Researcher: The target is acyl carrier protein from Pseudoxanthomonas: MNEKDRILDRLRTMLQERFDADPNQVTEETKLSQLGVDSILMADMMIDIESDLDFTFKTLDLPKNPSVGDVVRLIQESMQPAG

The starting antibody Fv, numbered sequentially along each chain, is: VH: DVQLQESGPSLVKPSQTLSLTCSVTGDSVARKIWSWIRKFPGNRLEYMGFVYRSDITFYNPSLKSRISITRDTSKNQYYLDLNSVTTEDTATYYCANRHLEYWGQGTLVTVSA VL: DIVLTQSPATLSVTPGNSVSLSCRASQSVMRSLHWYQQKSHESPRLLIKYAKYLESGIPSRFSGSGSGTDFTLSINSVETEDFGMYFCQQDFLMQYTFGGGTKLEIK

The two are predicted to dock like this:
């Protein structure tokens, strides 16, 4: 199981618990707005993501109407060593 | 396995500062959110605040300028300071993690002349 | 401040019977409502997170439902070990409040 799959599984669990999203229907293309996650709720969730996965976001630069895949990419970019 | 343990005095005089320590094992104080909660006589619970990485804090507005939550990452400990206590601050004090899944066993602090 | 109102304050039950405990929020907390049990001389124990998800190690006779402002904790076939205090707690948008508690006691 690779890093991307682990991150996606953790996000699916978080979205299931907080927003009642069916993890079997959450893909990288899924828009967070489709799950009821607005910008305020997303900011709150990002704090929990940092704590749960034990890292710090390098940037909070997300496109308008972000997808789950956009969040996964941001997490992966933030976990990469600087060197 | 995460374990938390409170320590500090059981008796504090009015107008003094109540100071408690939480020792954490099995997880890192340095990068996660760590909380203080208290339970008054009569079973009322109050969330007091948390400390997070970079010494970011949140404090319950009811406690405003009286509360300080700090940490020492080299000892894997975090601390509660509550200033200017009165008998109404008599409570059992708990430390806990971000989502209140793991709690210390609690320490009773009595504020009495 | 979001106020959580628990009812009833005390609930007397004969073991084997089922009960429901109510928690109502003064404004929507969405699904960010959690249930705790606290027995005498013990620390609170998380039972249910996000209104309905049973914490690991908690017996299946416990269940939760609700969202928004109205929440219910149900205990199917109460056992003698279940007597004690029950608290709801919300952490919507990092604002933490507790309900006043329901005491579950033997009839």
């Amino acid at each position: 199981m690779n890093e991307k799959d682990r991150i996606l599984d953790r996000l699916r669990t978080m979205l299931q618990e907080r927003f009642d999203a069916d993890p079997n229907q959450v893909t990288e293309e899924t828009k967070l707005s489709q799950l009821g996650v607005d910008s305020i709720l997303m900011a709150d969730m990002m704090i929990d993501i940092e704590s749960d996965l034990d890292f710090t976001f390098k940037t909070l630069d997300l496109p308008k109407n972000p997808s789950v895949g956009d969040v996964v990419r941001l997490i992966q970019e933030s976990m990469q060593p600087a060197g | 396995d995460v374990q938390l343990q409170e320590s500090g005095p059981s008796l504090v005089k009015p107008s003094q500062t109540l100071s408690l320590t939480c020792s954490v094992t099995g997880d890192s104080v340095a990068r996660k959110i760590w909380s203080w909660i208290r339970k008054f006589p009569g079973n009322r619970l109050e969330y007091m605040g948390f400390v997070y990485r970079s010494d970011i804090t949140f404090y319950n507005p009811s406690l405003k300028s009286r509360i300080s939550i700090t940490r020492d990452t080299s000892k894997n400990q975090y601390y509660l300071d509550l200033n200017s206590v009165t008998t109404e601050d008599t409570a059992t004090y708990y430390c806990a993690n971000r989502h209140l899944e793991y709690w210390g066993q609690g320490t009773l602090v009595t504020v009495s002349a | 401040d979001i106020v959580l109102t628990q009812s009833p304050a005390t609930l007397s039950v004969t073991p084997g019977n089922s009960v429901s405990l109510s928690c109502r929020a003064s404004q929507s907390v969405m699904r960010s409502l959690h249930w705790y049990q606290q027995k005498s001389h013990e620390s609170p124990r998380l039972l249910i997170k996000y209104a309905k998800y049973l914490e690991s190690g908690i017996p299946s006779r416990f269940s939760g439902s609700g969202s928004g402002t109205d929440f219910t904790l149900s205990i199917n076939s109460v056992e003698t070990e279940d007597f004690g205090m029950y608290f709801c707690q919300q952490d919507f948008l990092m604002q933490y409040t507790f309900g006043g508690g329901t005491k579950l006691e033997i009839k």

Modeller: Every structure and binding effect here is computed, not measured.

Researcher: The first mutant combines heavy-chain R98P and H99A in CDR-H3 with light-chain Y53H in CDR-L2. Arg98 forms a salt bridge with target Asp48, which His99 grazes. Tyr53 packs on target Gln16 and Glu17 and hydrogen-bonds to Gln16's backbone and Asp20. What happens?

Modeller: It is predicted to bind much more weakly, with no reliable placement on the target. Losing arginine's charge may contribute, as may proline's rigidity.

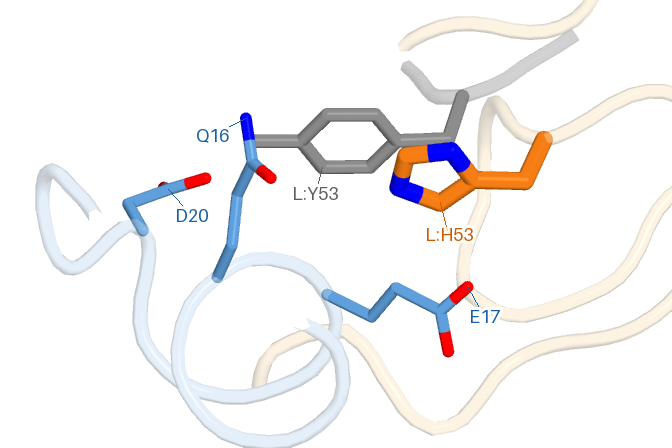
Light-chain Y53H beside target Gln16, Glu17 and Asp20, with the old side chain gray, the new one orange and target residues blue. The close-ups each come from a single predicted structure, whose polar contacts are dashed; the text follows the consensus of the predictions, so the two can differ.

Researcher: What about heavy-chain R53K in CDR-H2, with light-chain M30R in CDR-L1 and Y53F? Arg53 pairs with target Glu50, Met30 packs on target Phe19 and Leu41, and Tyr53 lies against target Gln16, Glu17 and Asp20.

Modeller: This mutant is predicted to bind more tightly and becomes the baseline. Lys53 keeps the salt bridge and adds hydrogen bonds to target Thr56 and the Phe55 backbone. Arg30 bonds to target Gly36's backbone, while Phe53 keeps only the packing. The new polar contacts plausibly help, though no mutation is isolated.

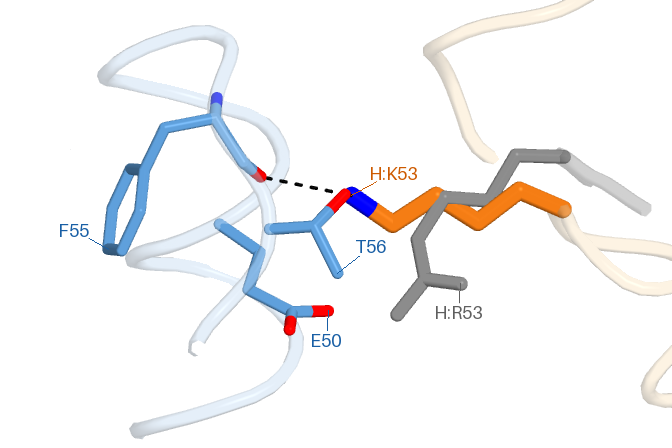
Heavy-chain R53K beside target Glu50, Phe55 and Thr56.

Researcher: Next come heavy-chain R31W in CDR-H1 and light-chain R31K and K49R. Heavy-chain Arg31 pairs with target Asp54, light-chain Arg31 packs on target Asp20, and framework Lys49 pairs with target Glu17.

Modeller: Together they are predicted to bind more weakly. Lys31 and Arg49 both form salt bridges, but Trp31 only brushes target Asp54 and Thr56, and heavy-chain Lys53 loses its hydrogen bonds. Neutral tryptophan probably cannot replace the charge pairing.

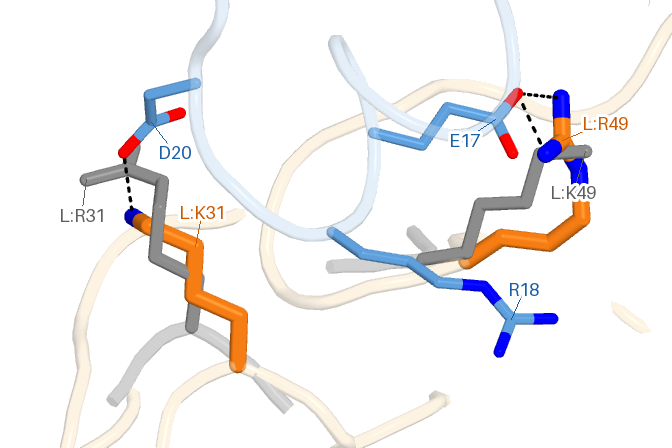
Light-chain R31K and K49R beside target Glu17, Arg18 and Asp20.

Researcher: Suppose heavy-chain R31W and light-chain K49R, at the contacts with target Asp54 and Glu17, accompany light-chain K52R. In the baseline, Lys52 of CDR-L2 hardly reaches target Asp20.

Modeller: That mutant is predicted to bind much more weakly. Arg49 pairs with Glu17 and Arg52 with Asp20, but Trp31 leaves Asp54 altogether, again suggesting that this salt bridge matters.

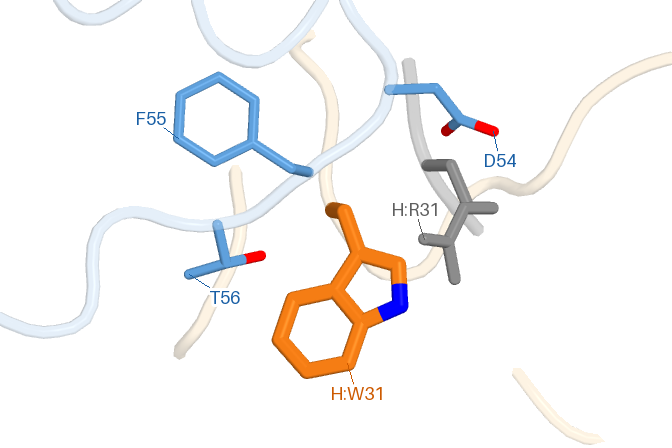
Heavy-chain R31W beside target Asp54, Phe55 and Thr56.

Researcher: And heavy-chain R31E with light-chain K49N and Y50W? Arg31 and Lys49 pair with target Asp54 and Glu17. Tyr50, in CDR-L2, packs on target Glu17 and Arg18 and hydrogen-bonds to the latter.

Modeller: It is predicted to bind far more weakly, and its pose is uncertain. Removing positive partners for target acids, and placing glutamate opposite one, is a likely cause.

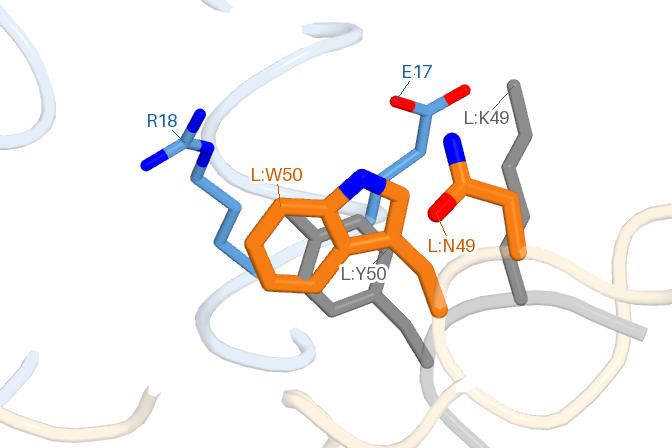
Light-chain Y50W and K49N beside target Glu17 and Arg18.

Researcher: What do heavy-chain R31W and light-chain R31K do as a pair, replacing the arginines at target Asp54 and Asp20?

Modeller: The pair is predicted to bind much more weakly. Lys31 gains a salt bridge with Asp20, but Trp31 rests on target Thr56 instead of Asp54, and heavy-chain Lys53 loses its hydrogen bonds. The bulky ring may disturb its neighbours.

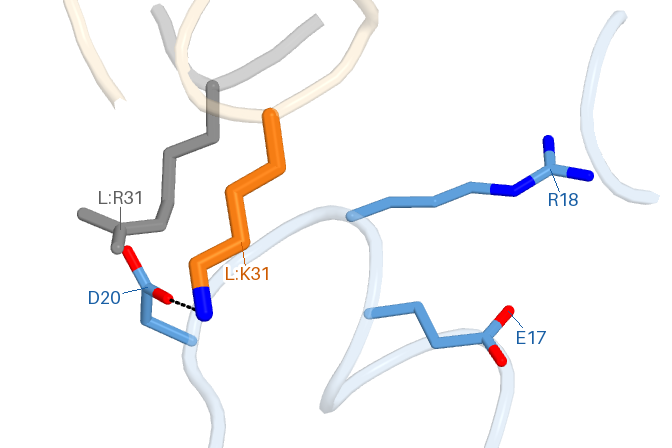
Light-chain R31K beside target Glu17, Arg18 and Asp20.

Researcher: Now take light-chain R31K and K52R. Arg31 packs on target Asp20, and Lys52 just touches it.

Modeller: This is predicted to bind about as tightly as the baseline, which stays. Lys31 packs on Asp20 and Arg52 forms a salt bridge with it. Both mutations seem tolerable, which points to heavy-chain R31W as the earlier liability.

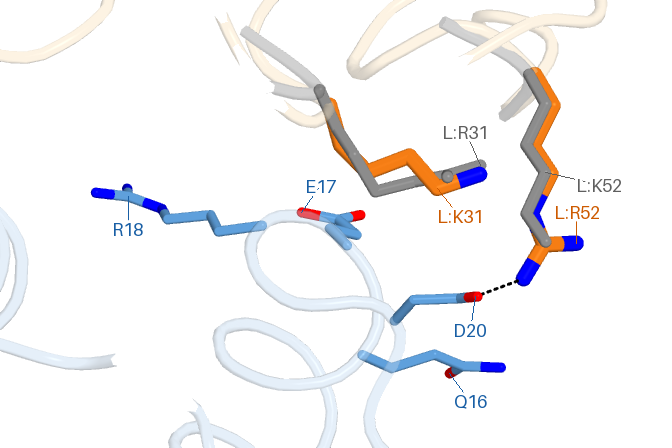
Light-chain R31K and K52R beside target Gln16, Glu17, Arg18 and Asp20.

Researcher: How about light-chain R30K, Y50S and F92L? Arg30 bonds to target Gly36's backbone, Tyr50 covers target Glu17 and Arg18, and Phe92 in CDR-L3 packs on target Leu41.

Modeller: The mutant is predicted to bind far more weakly, without a trustworthy pose. Replacing aromatic rings with smaller side chains may remove needed packing.

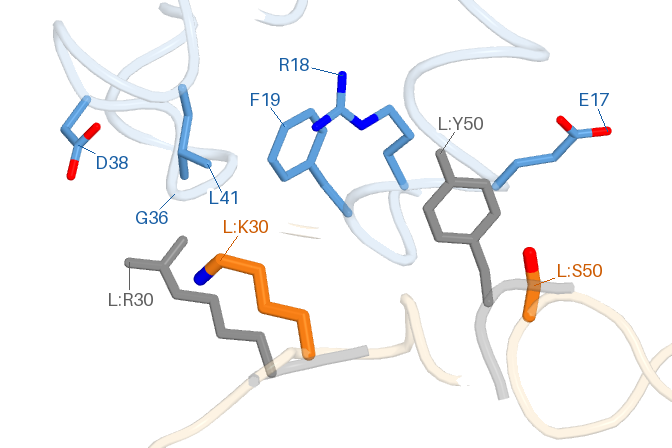
Light-chain R30K and Y50S beside target Glu17, Arg18, Phe19, Gly36, Asp38 and Leu41.

Researcher: Then light-chain R31Y with K52R, again changing the residues that pack on and graze target Asp20?

Modeller: This pair is predicted to bind more tightly and is carried forward. Tyr31 spreads across target Arg18, Phe19 and Asp20. Arg52 pairs with Asp20 and hydrogen-bonds to the target backbone at Gln16 and Glu17. The pair with Lys31 makes no difference, so tyrosine makes the gain here, perhaps by packing broadly and positioning Arg52.

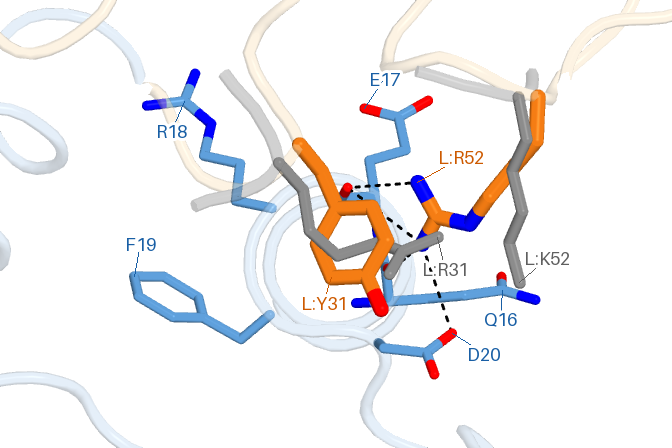
Light-chain R31Y and K52R beside target Gln16, Glu17, Arg18, Phe19 and Asp20.

Researcher: Consider heavy-chain K53D and light-chain R52S. Lys53 hydrogen-bonds to target Phe55 and Thr56, and Arg52 holds target Asp20 and the nearby backbone.

Modeller: They are predicted to bind much more weakly, and no dependable pose emerges. Serine is probably too short for arginine's contacts, and aspartate may be repelled by target Glu50.

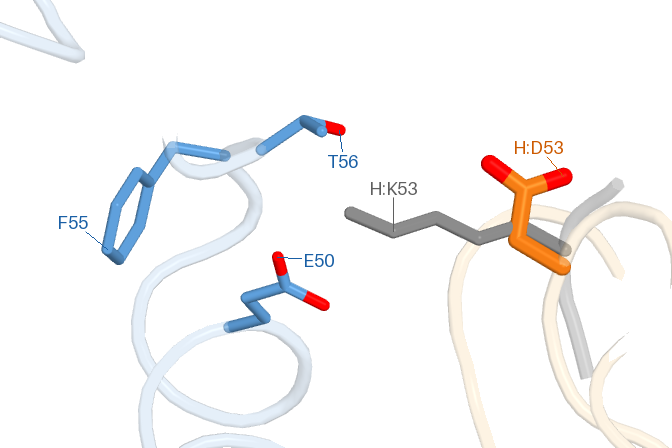
Heavy-chain K53D, laid onto the baseline pose, beside target Glu50, Phe55 and Thr56.

Researcher: What of heavy-chain Y52F with light-chain Y31K and Q95S? Tyr52 in CDR-H2 packs on target Ile47 and hydrogen-bonds to Glu50. Tyr31 covers target Arg18 through Asp20, while Gln95 in CDR-L3 has no lasting target contact.

Modeller: The combination is predicted to bind more weakly. Phe52 packs on target Ile47 and Ser51. Lys31 pairs with Asp20 but leaves Phe19, and light-chain Arg52 loses its backbone bonds. Ser95 stays off the target, and the cause is hard to assign.

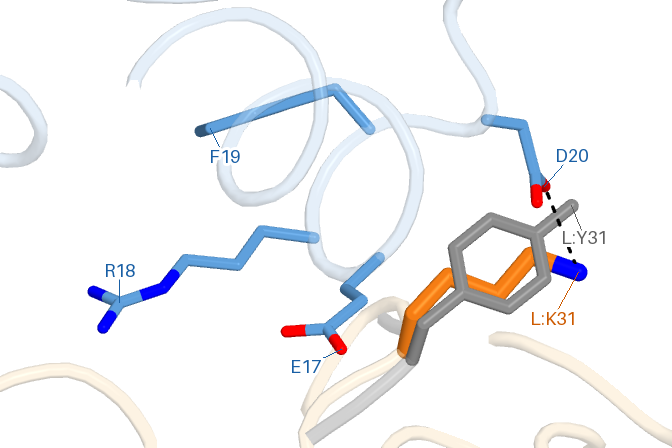
Light-chain Y31K beside target Glu17, Arg18, Phe19 and Asp20.

Researcher: And just heavy-chain Y52F and light-chain Y31K, replacing the tyrosines against target Ile47 and Phe19?

Modeller: That is predicted to bind much like the baseline, which is retained. Phe52 packs on target Ile47, Glu50 and Ser51, possibly offsetting Lys31's retreat to Asp20 alone. The comparison implicates Q95S in the previous loss, although its contacts do not explain why.

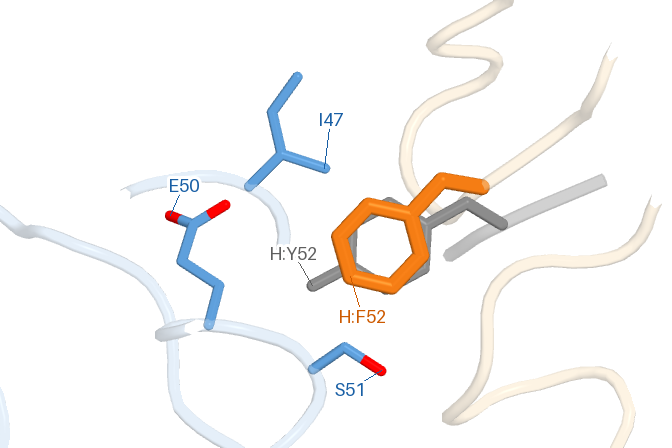
Heavy-chain Y52F beside target Ile47, Glu50 and Ser51.

Researcher: Next are heavy-chain H99K and light-chain Y31M. His99 lightly touches target Arg18 and Asp48, and Tyr31 spans target Arg18 through Asp20.

Modeller: This mutant is predicted to bind more weakly. Lys99 pairs with Asp48 but sits close to positive Arg18. Met31 packs only on Arg18, and light-chain Arg52 again loses its backbone bonds. Repulsion or reduced packing could be responsible.

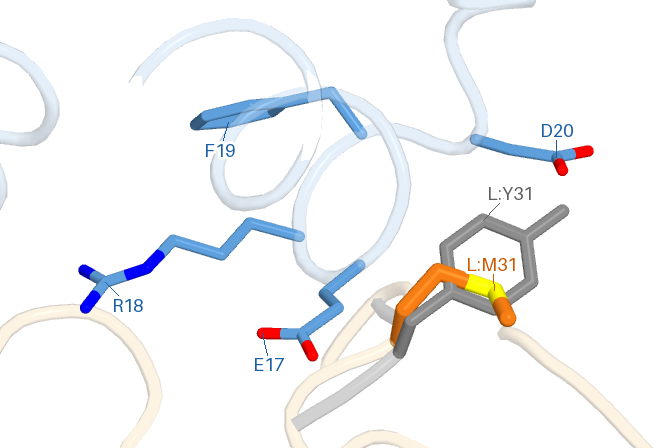
Light-chain Y31M beside target Glu17, Arg18, Phe19 and Asp20.

Researcher: What about heavy-chain R98K with light-chain Y50N and R52G? Arg98 pairs with target Asp48, Tyr50 packs on target Glu17 and Arg18, and Arg52 grips target Asp20 and the adjoining backbone.

Modeller: It is predicted to bind far more weakly, with its position unresolved. Lysine retains the charge, but asparagine and glycine probably give up much of the light-chain contact.

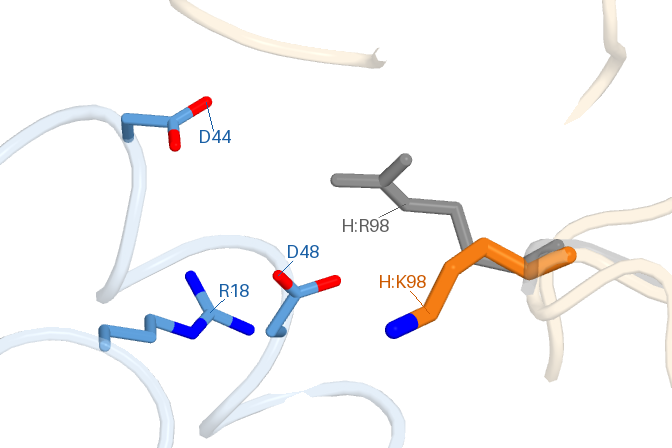
Heavy-chain R98K, laid onto the baseline pose, beside target Arg18, Asp44 and Asp48.

Researcher: Take heavy-chain R98Y with light-chain R30H and L93N. Arg98 pairs with target Asp48, Arg30 bonds to target Gly36, and Leu93 in CDR-L3 packs on target Ile40, Leu41 and Asp44.

Modeller: These are predicted to bind more weakly. Tyr98 packs on Asp48 without a salt bridge, His30 merely skims target Arg18, and Asn93 keeps only Ile40. Each gives something up, so the cost may be shared.

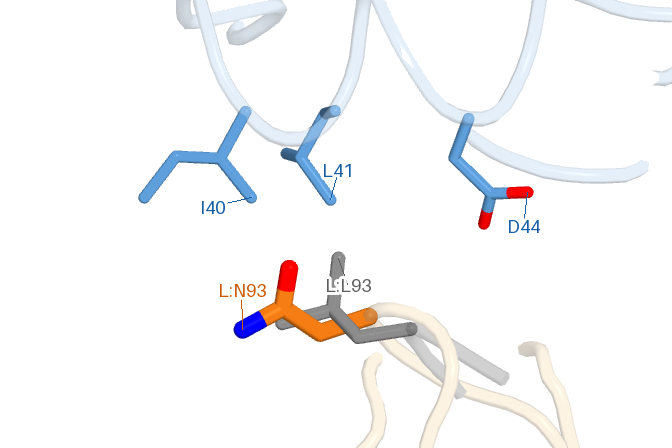
Light-chain L93N beside target Ile40, Leu41 and Asp44.

Researcher: And heavy-chain R31E with light-chain R30K and L93F? The old residues engage target Asp54, Gly36 and the Ile40 patch, respectively.

Modeller: The mutant is predicted to bind much more weakly. Lys30 keeps the Gly36 bond and packs on target Phe19, but Glu31 faces Asp54's like charge and Phe93 loses steady contact. Repulsion and a poorly fitting ring are the likely costs.

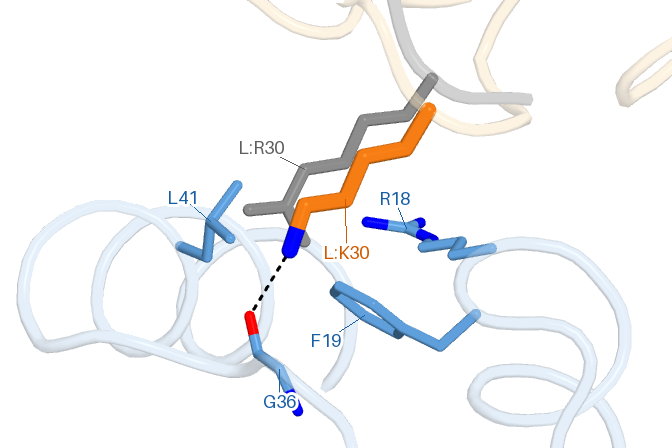
Light-chain R30K beside target Arg18, Phe19, Gly36 and Leu41.

Researcher: Now heavy-chain Y52F joins light-chain F53Y and M94H. Tyr52 touches target Ile47 and Glu50, Phe53 packs on target Gln16 and Glu17, and Met94 in CDR-L3 packs on Ile47.

Modeller: This one is predicted to bind more tightly and becomes the baseline. Phe52 packs on target Ile47, Glu50 and Ser51, Tyr53 rests on Glu17, and His94 grazes target Asp44. Heavy-chain Ile33 gains Ile47, Arg98 pairs with Asp44, and His99 bonds to target Asp48. A closer heavy-chain fit may help, but no single mutation earns the credit.

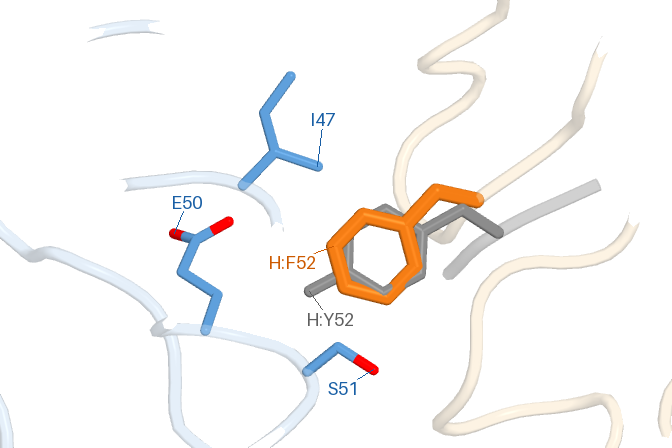
Heavy-chain Y52F beside target Ile47, Glu50 and Ser51.

Researcher: How about heavy-chain I33L with light-chain Y31K and Y50F? Ile33 in CDR-H1 packs on target Ile47 and Ser51. Tyr31 covers target Arg18 through Asp20 and hydrogen-bonds to Asp20, while Tyr50 packs on target Glu17 and Arg18.

Modeller: They are predicted to bind much more weakly. Phe50 keeps its packing, but Leu33 scarcely reaches Ile47, Lys31 contacts only Asp20, and light-chain Arg52 loses its backbone bonds. Y31K is tolerated in one earlier pairing, so leucine's different branching may add to the cost.

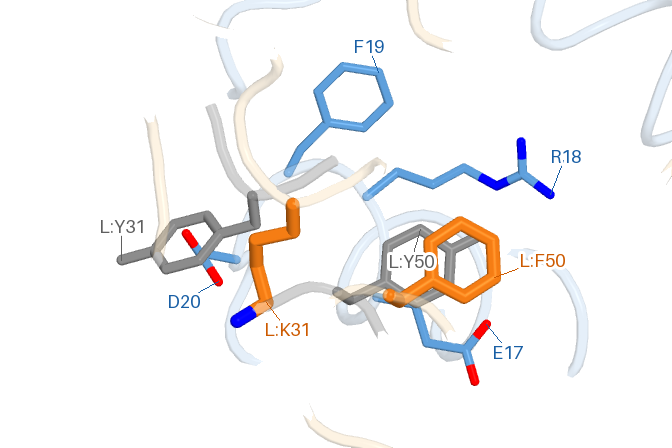
Light-chain Y31K and Y50F beside target Glu17, Arg18, Phe19 and Asp20.

Researcher: Which design is best overall?

Modeller: The last baseline is predicted to bind far more tightly than the start, with a confidently modelled interface. It carries heavy-chain Y52F and R53K and light-chain M30R, R31Y, K52R and M94H, with light-chain Tyr53 restored.

Its sequence is: VH: DVQLQESGPSLVKPSQTLSLTCSVTGDSVARKIWSWIRKFPGNRLEYMGFVFKSDITFYNPSLKSRISITRDTSKNQYYLDLNSVTTEDTATYYCANRHLEYWGQGTLVTVSA VL: DIVLTQSPATLSVTPGNSVSLSCRASQSVRYSLHWYQQKSHESPRLLIKYARYLESGIPSRFSGSGSGTDFTLSINSVETEDFGMYFCQQDFLHQYTFGGGTKLEIK

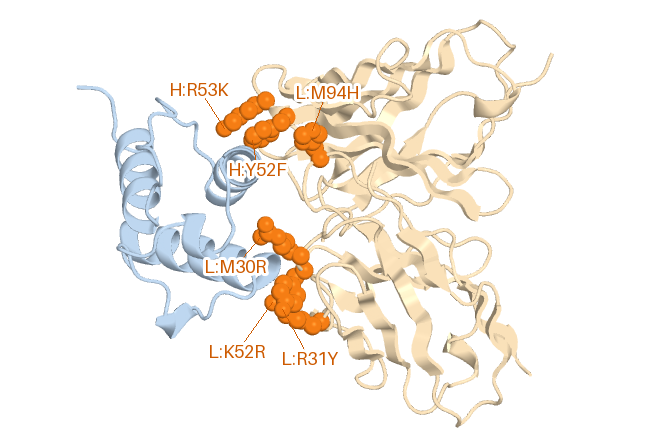
The whole final complex, with the target pale blue, the binder pale orange and side chains differing from the start as orange spheres.

Researcher: What does this target want from a binder?

Modeller: The predictions favor positive side chains facing its acids: heavy-chain Arg31 at target Asp54, heavy-chain Arg98 at Asp44 and Asp48, and light-chain Arg52 at Asp20. Heavy-chain Lys53 and light-chain Arg30 add hydrogen bonds to the target backbone.

They also favor broad packing. Light-chain Tyr31, Tyr50 and Tyr53 cover target Glu17 through Asp20. Light-chain Phe92 and Leu93 meet the patch around target Leu41, and heavy-chain Ile33 and Phe52 meet target Ile47.

They disfavor tryptophan at heavy-chain 31, acids at heavy-chain 31 or 53, small residues at light-chain 50 or 52, and replacing light-chain Leu93, though these lessons come from combined mutations. An extra salt bridge alone does not assure tighter predicted binding.